Scientist: The target is bacterial small ribosomal subunit protein uS17: MEERLDTQNRSNQNAVKQSKPKEKIGKVVSTKMAKTAVVMVSRHKAHPRYKKIVVVRKKFYAHDEEGLAKEGDTVRIQECRPLSRLKRWKVVEVLKS

The starting binder is: GPGNESEEELARNRERYMRLYDLFDELEDNGELSMRRLRRIFRRLEDIYEKTDDADLRDQIEVLMDNVRDAMAELAAQ

Folding the sequences together gives this model.
Amino acid sequence: MEERLDTQNRSNQNAVKQSKPKEKIGKVVSTKMAKTAVVMVSRHKAHPRYKKIVVVRKKFYAHDEEGLAKEGDTVRIQECRPLSRLKRWKVVEVLKS
Amino acid sequence: GPGNESEEELARNRERYMRLYDLFDELEDNGELSMRRLRRIFRRLEDIYEKTDDADLRDQIEVLMDNVRDAMAELAAQ
Repeated sequence: MEERLDTQNRSNQNAVKQSKPKEKIGKVVSTKMAKTAVVMVSRHKAHPRYKKIVVVRKKFYAHDEEGLAKEGDTVRIQECRPLSRLKRWKVVEVLKS
Repeated sequence: GPGNESEEELARNRERYMRLYDLFDELEDNGELSMRRLRRIFRRLEDIYEKTDDADLRDQIEVLMDNVRDAMAELAAQ
């Protein structure tokens, strides 16, 4: 009993402490600022009235320290809570050029 | 350029921006966006935009204003 609860608690605490930052995949629409990519992320959403799938887009301001991203690239961005209060996202991988 | 905005004022303007960013995200995630709240957020972003001459902050504000404008359009379509 105690070992199950301890294991479950440690696993839950480890999952929270080790939980990965949120990630998004999107298309780079601008790199006009140095070390920065503006990434458009699309998601599909059921329209509440018509019950059809609609595409909702949102732009994210992501840090790109190494200049990996170019306009038009598909990239993965990751939430970066510890790195900067100014940028909440960073480019971690270019998936498709 | 940046000589009109002190480092302390820039830090304050950045903090104002981040609070609006977090507020918009929170309201969006909780399904609590309304046209009144969106217009208020947009006007506050415009105020910061007019007061800062930091190019990076201005660009971030423009991106967030685009997102807020898109959210207003989505609400109006419902």

Colleague: Every structure and binding change here is a computational prediction rather than an observation.

Scientist: The first candidate carries binder mutations R14L and D22P in helix 1 and D59E in helix 3. The starting binder has no reliable placement, so its contacts are unknown. What happens?

Colleague: It ranks lower and also lacks a dependable pose. Proline may disrupt helix 1, though its effect isn't isolated.

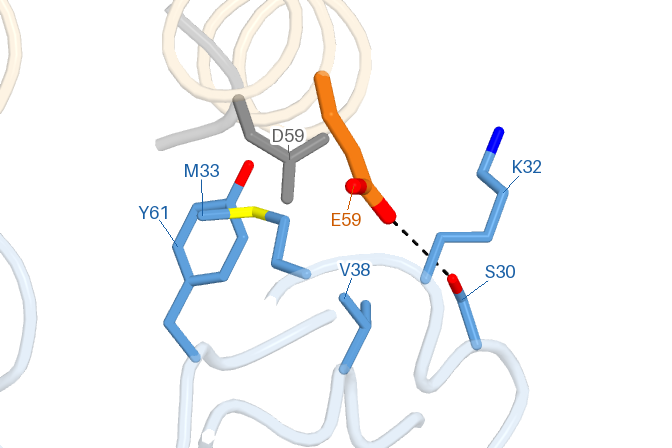
Binder mutation D59E near target K32, M33 and Y61, with the old side chain gray, the new one orange and target residues blue. Only one of the repeated predictions is pictured each time, with dashes for its possible hydrogen bonds; only those that persist from model to model count as bonds in the text.

Scientist: What about D25E in helix 1 with N67D in helix 3, again without known contacts?

Colleague: Predicted binding is reduced, so the starting design remains the incumbent. Placement stays uncertain, leaving no contacts to explain why.

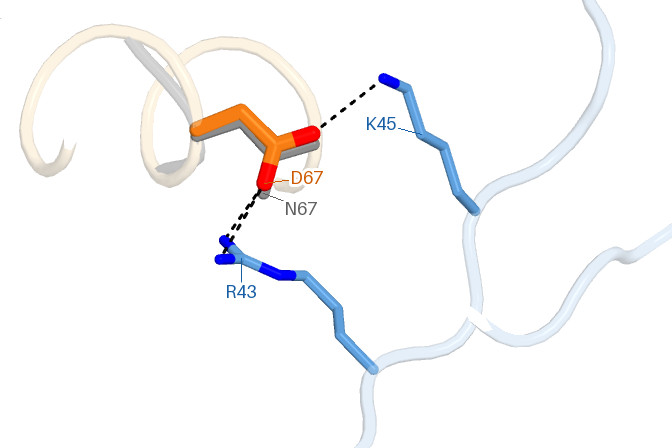
N67D near target R43 and K45, with the old binder laid onto the new pose.

Scientist: And E26R with E28D, both in helix 1 of that unplaced binder?

Colleague: This ranks higher and becomes the incumbent. The binder now has a defined pose, with D28 forming salt bridges to target R43 and K58, while R26 makes no consistent contact. The shorter acid may suit that basic patch, but either mutation could be responsible.

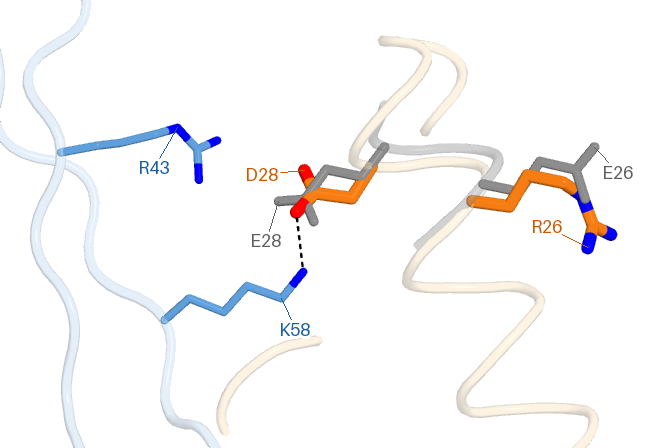
E28D and E26R, shown with target R43 and K58.

Scientist: Next come R14F, Q60V and Q78M. Binder R14 rests against target L86, Q60 in helix 3 touches target Y61 and L86, and the backbone of terminal Q78 hydrogen-bonds to target R49.

Colleague: The modelled interface deteriorates sharply, and the pose becomes uncertain. All three mutations replace polar side chains with hydrophobic ones, but their effects can't be separated.

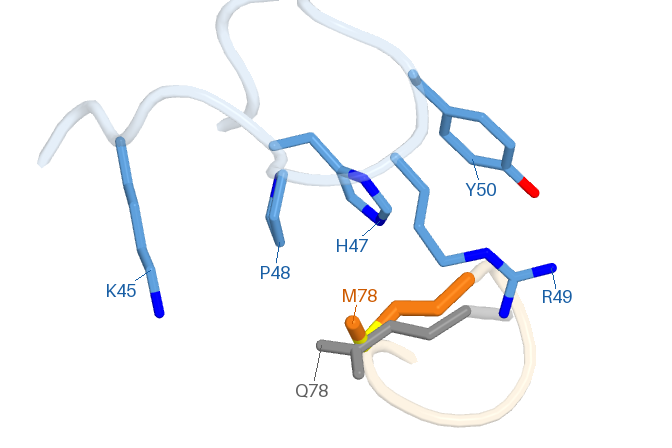
Q78M beside target H47, R49 and Y50.

Scientist: How does D59A fare alone? Binder D59 forms a salt bridge with target K32 and touches M33 and Y61.

Colleague: Predicted binding is improved, and the mutation is kept. Alanine gives up the salt bridge but retains both other contacts. Those largely nonpolar neighbours probably suit a methyl group better than a charge that prefers water.

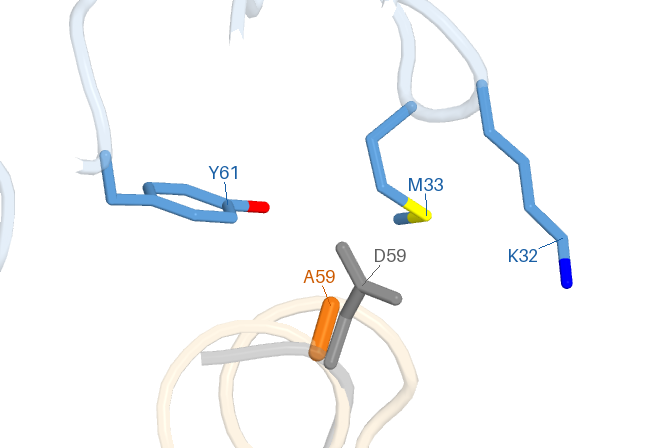
D59A among target K32, M33 and Y61.

Scientist: What of Y17W with Q78Y? Binder Y17, in helix 1, has no regular partner, and Q78 now lies against target H47.

Colleague: That candidate ranks far lower. W17 reaches target L86, while Y78 touches target Y50 and hydrogen-bonds to it through its own backbone. These new contacts don't explain the drop.

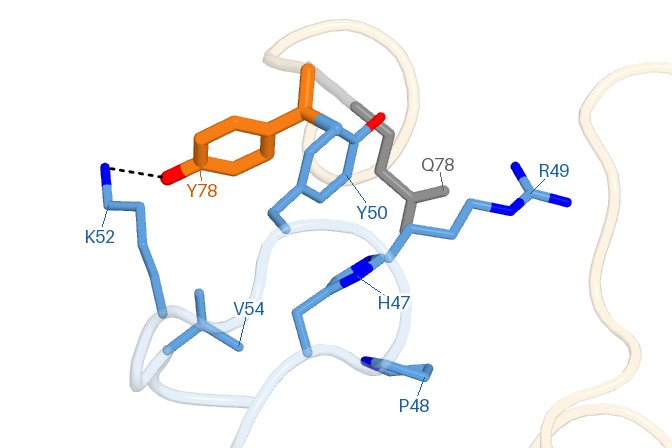
Q78Y near target H47, R49 and Y50.

Scientist: Suppose helix 1 takes R14W and Y21R, where the old residues contact target L86 and R88, respectively.

Colleague: Predicted binding is greatly reduced, with no trustworthy pose. An arginine at 21 might repel target R88, though the bulky tryptophan could also matter.

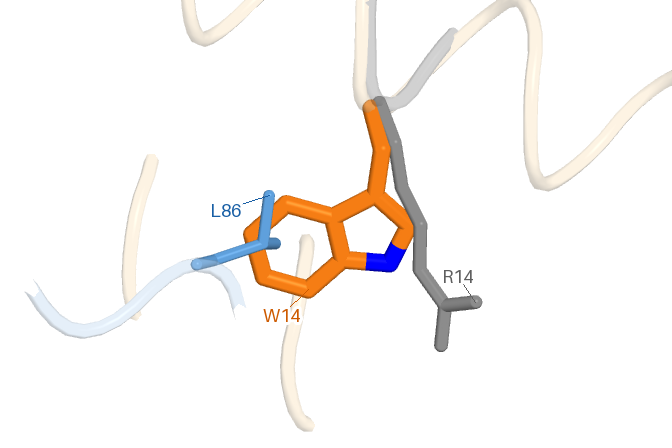
R14W beside target L86, with the candidate laid onto the earlier pose.

Scientist: And R14Q alone, changing that same neighbour of target L86?

Colleague: It ranks far below the incumbent and can't be placed reliably. Arginine's long, charged side chain seems to supply something glutamine doesn't, which fits the losses in candidates carrying leucine, phenylalanine or tryptophan there.

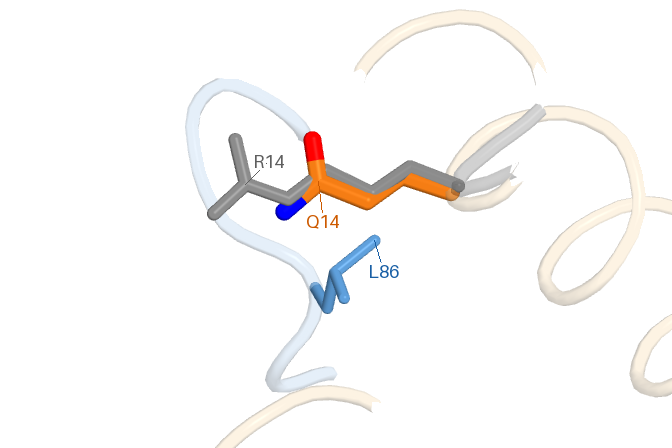
R14Q beside target L86, overlaid on the earlier pose.

Scientist: Now take D22L, A59L and N67E. Binder D22 pairs with target R88, and A59 touches target M33 and Y61. Binder N67 lies along target K58 and K59, hydrogen-bonding to the latter's backbone.

Colleague: The modelled interface deteriorates severely, leaving no clear pose. A lost salt bridge, crowding at 59 or a lost amide hydrogen bond could each contribute.

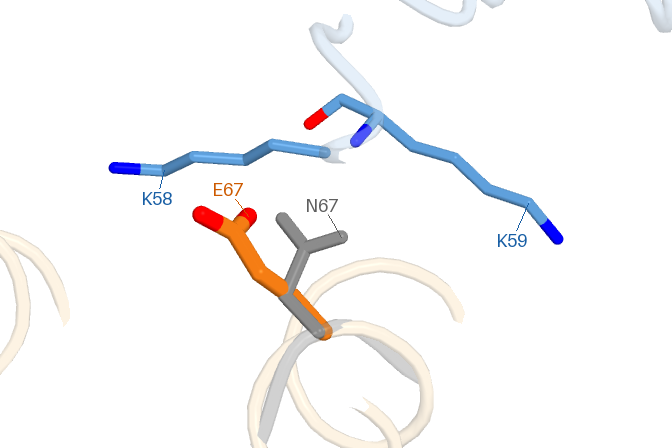
N67E with target K58 and K59, overlaid on the earlier pose.

Scientist: How about M18S, D25F and D70M? In helix 1, M18 touches target L86 and R88, and D25 forms a salt bridge with target K58. In helix 3, D70 has no lasting contact.

Colleague: The modelled interface improves greatly, making this the incumbent. S18 hydrogen-bonds to target R88, F25 lies against target K58 and F60, and M70 reaches target M40, R57 and K59. Binder E74 also gains contact with target V56 and a hydrogen bond to the backbone of R57. Hydrophobic side chains plausibly suit these strands because even lysine and arginine have nonpolar stems, though no single mutation can take the credit.

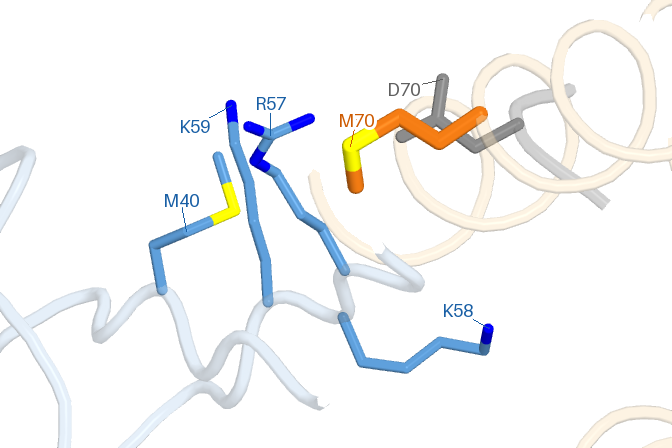
D70M among target M40, R57, K58 and K59.

Scientist: What does D66K do? The aspartate, in helix 3, forms a salt bridge with target K59.

Colleague: Predicted binding is much reduced, and the placement becomes doubtful. Reversing the charge probably turns attraction into repulsion.

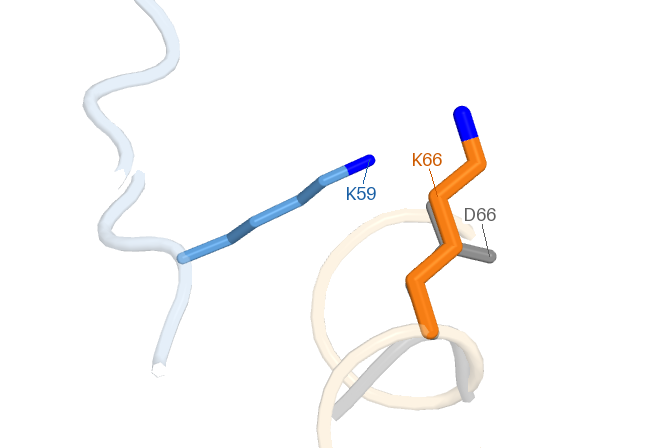
D66K beside target K59, overlaid on the earlier pose.

Scientist: And Q60F, where the glutamine now leans on target Y61?

Colleague: It ranks lower. F60 touches target M33 as well as Y61, but binder D56 and A59 lose their contacts with Y61, and binder Y21 loses its hydrogen bond to target W89. The ring may make room for itself at the expense of the wider fit.

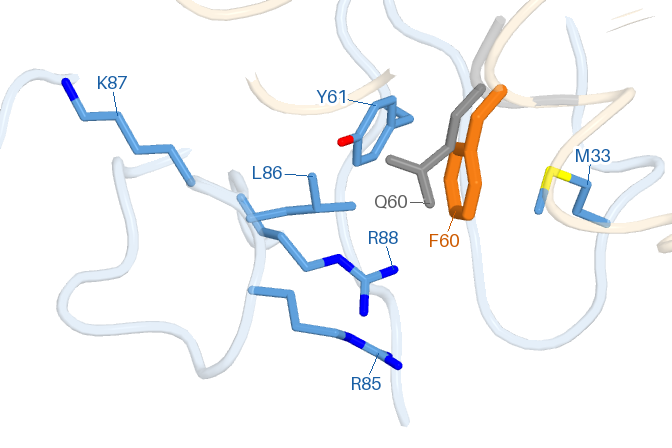
Q60F near target M33, Y61 and L86.

Scientist: Consider N30R, E50R and D56E, one in each helix. Binder N30 and E50 have no persistent contacts, while D56 hydrogen-bonds to target Y61.

Colleague: The candidate ranks much lower, without a settled pose. Lengthening residue 56 may spoil the hydrogen bond, and extra arginines may be unfavorable near such a basic target.

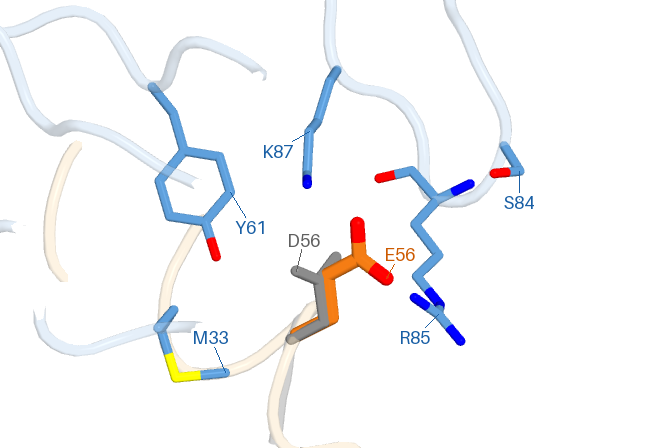
D56E near target Y61, R85 and K87, overlaid on the earlier pose.

Scientist: What about F24Y, F25I and M70V? Both binder phenylalanines touch target K58, F25 also meets target F60, and M70 spans target M40, R57 and K59.

Colleague: Predicted binding is steeply reduced, and no convincing pose emerges. Isoleucine and valine have less reach and favor helices less, which may matter, as may the added hydroxyl at 24.

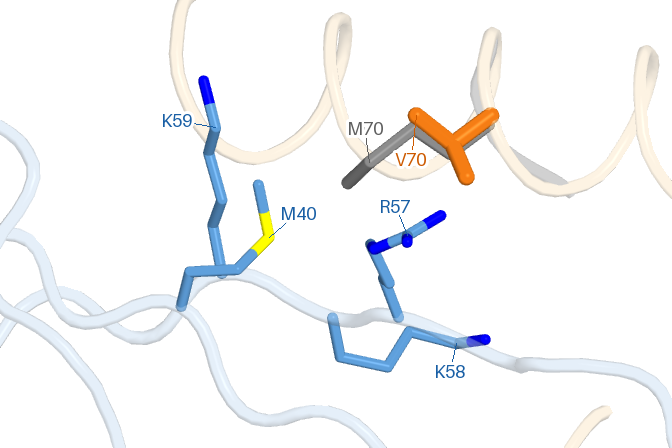
M70V with target M40, R57 and K59, overlaid on the earlier pose.

Scientist: And D56Q by itself, replacing the hydrogen-bond partner of target Y61?

Colleague: The modelled interface deteriorates drastically, and the pose is unresolved. Since the glutamate candidate also loses, aspartate's short reach may be important, perhaps along with its charge.

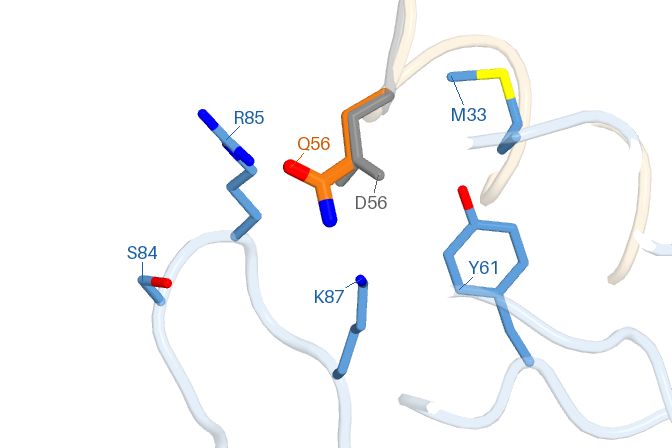
D56Q near target M33, Y61 and K87, overlaid on the earlier pose.

Scientist: How do V63A and Q78I fare? Binder V63, in helix 3, sits against target V38 and K59, and Q78 against target H47.

Colleague: Together they rank far lower, with no reliable placement. Alanine may leave a gap beside target V38, although the terminal mutation could contribute.

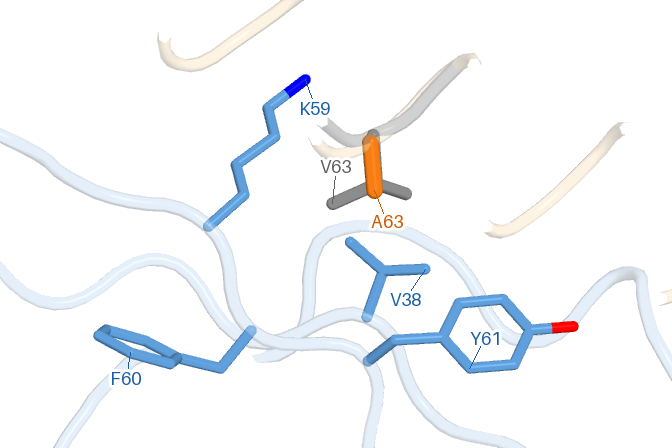
V63A near target V38, K59 and Y61, overlaid on the earlier pose.

Scientist: Which design is best overall?

Colleague: The incumbent carrying M18S, D25F, E26R, E28D, D59A and D70M, which ranks far higher than the start and has a confidently predicted interface: GPGNESEEELARNRERYSRLYDLFFRLDDNGELSMRRLRRIFRRLEDIYEKTDDADLRAQIEVLMDNVRMAMAELAAQ

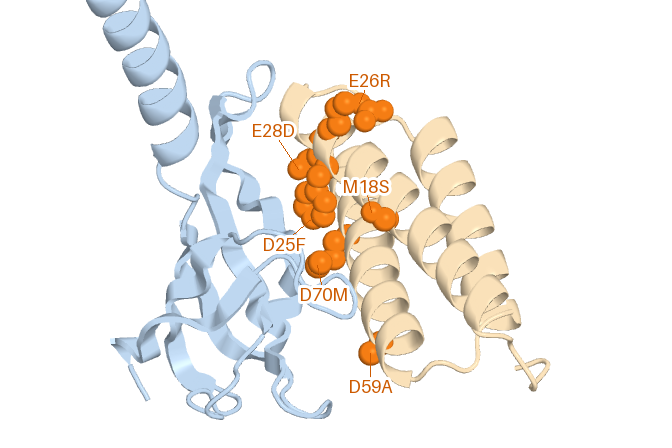
The final complex, with the target pale blue, the binder pale orange and side chains that differ from the start as orange spheres.

Scientist: So what does this target want from a binder?

Colleague: The predictions favor helices 1 and 3 presenting nonpolar side chains bordered by acids. On the binder, that means aromatic F24 and F25 against target K58, long M70 against target M40, V63 against target V38, and small A59 beside target M33 and Y61. Binder D22 pairs with target R88, D28 and E74 with target K58, and D66 with target K59. Binder S18, Y21, D56 and N67 supply hydrogen bonds, while R14 meets target L86.

Single mutations give the clearest support for arginine at 14, aspartate at 56 and 66, alanine at 59 and glutamine at 60. The rest depends on contacts and grouped mutations. The predictions disfavor a positive charge at 66, an acid at 59, a bulky ring at 60 and a longer side chain at 56, and they don't reliably reward large aromatics simply for adding contact.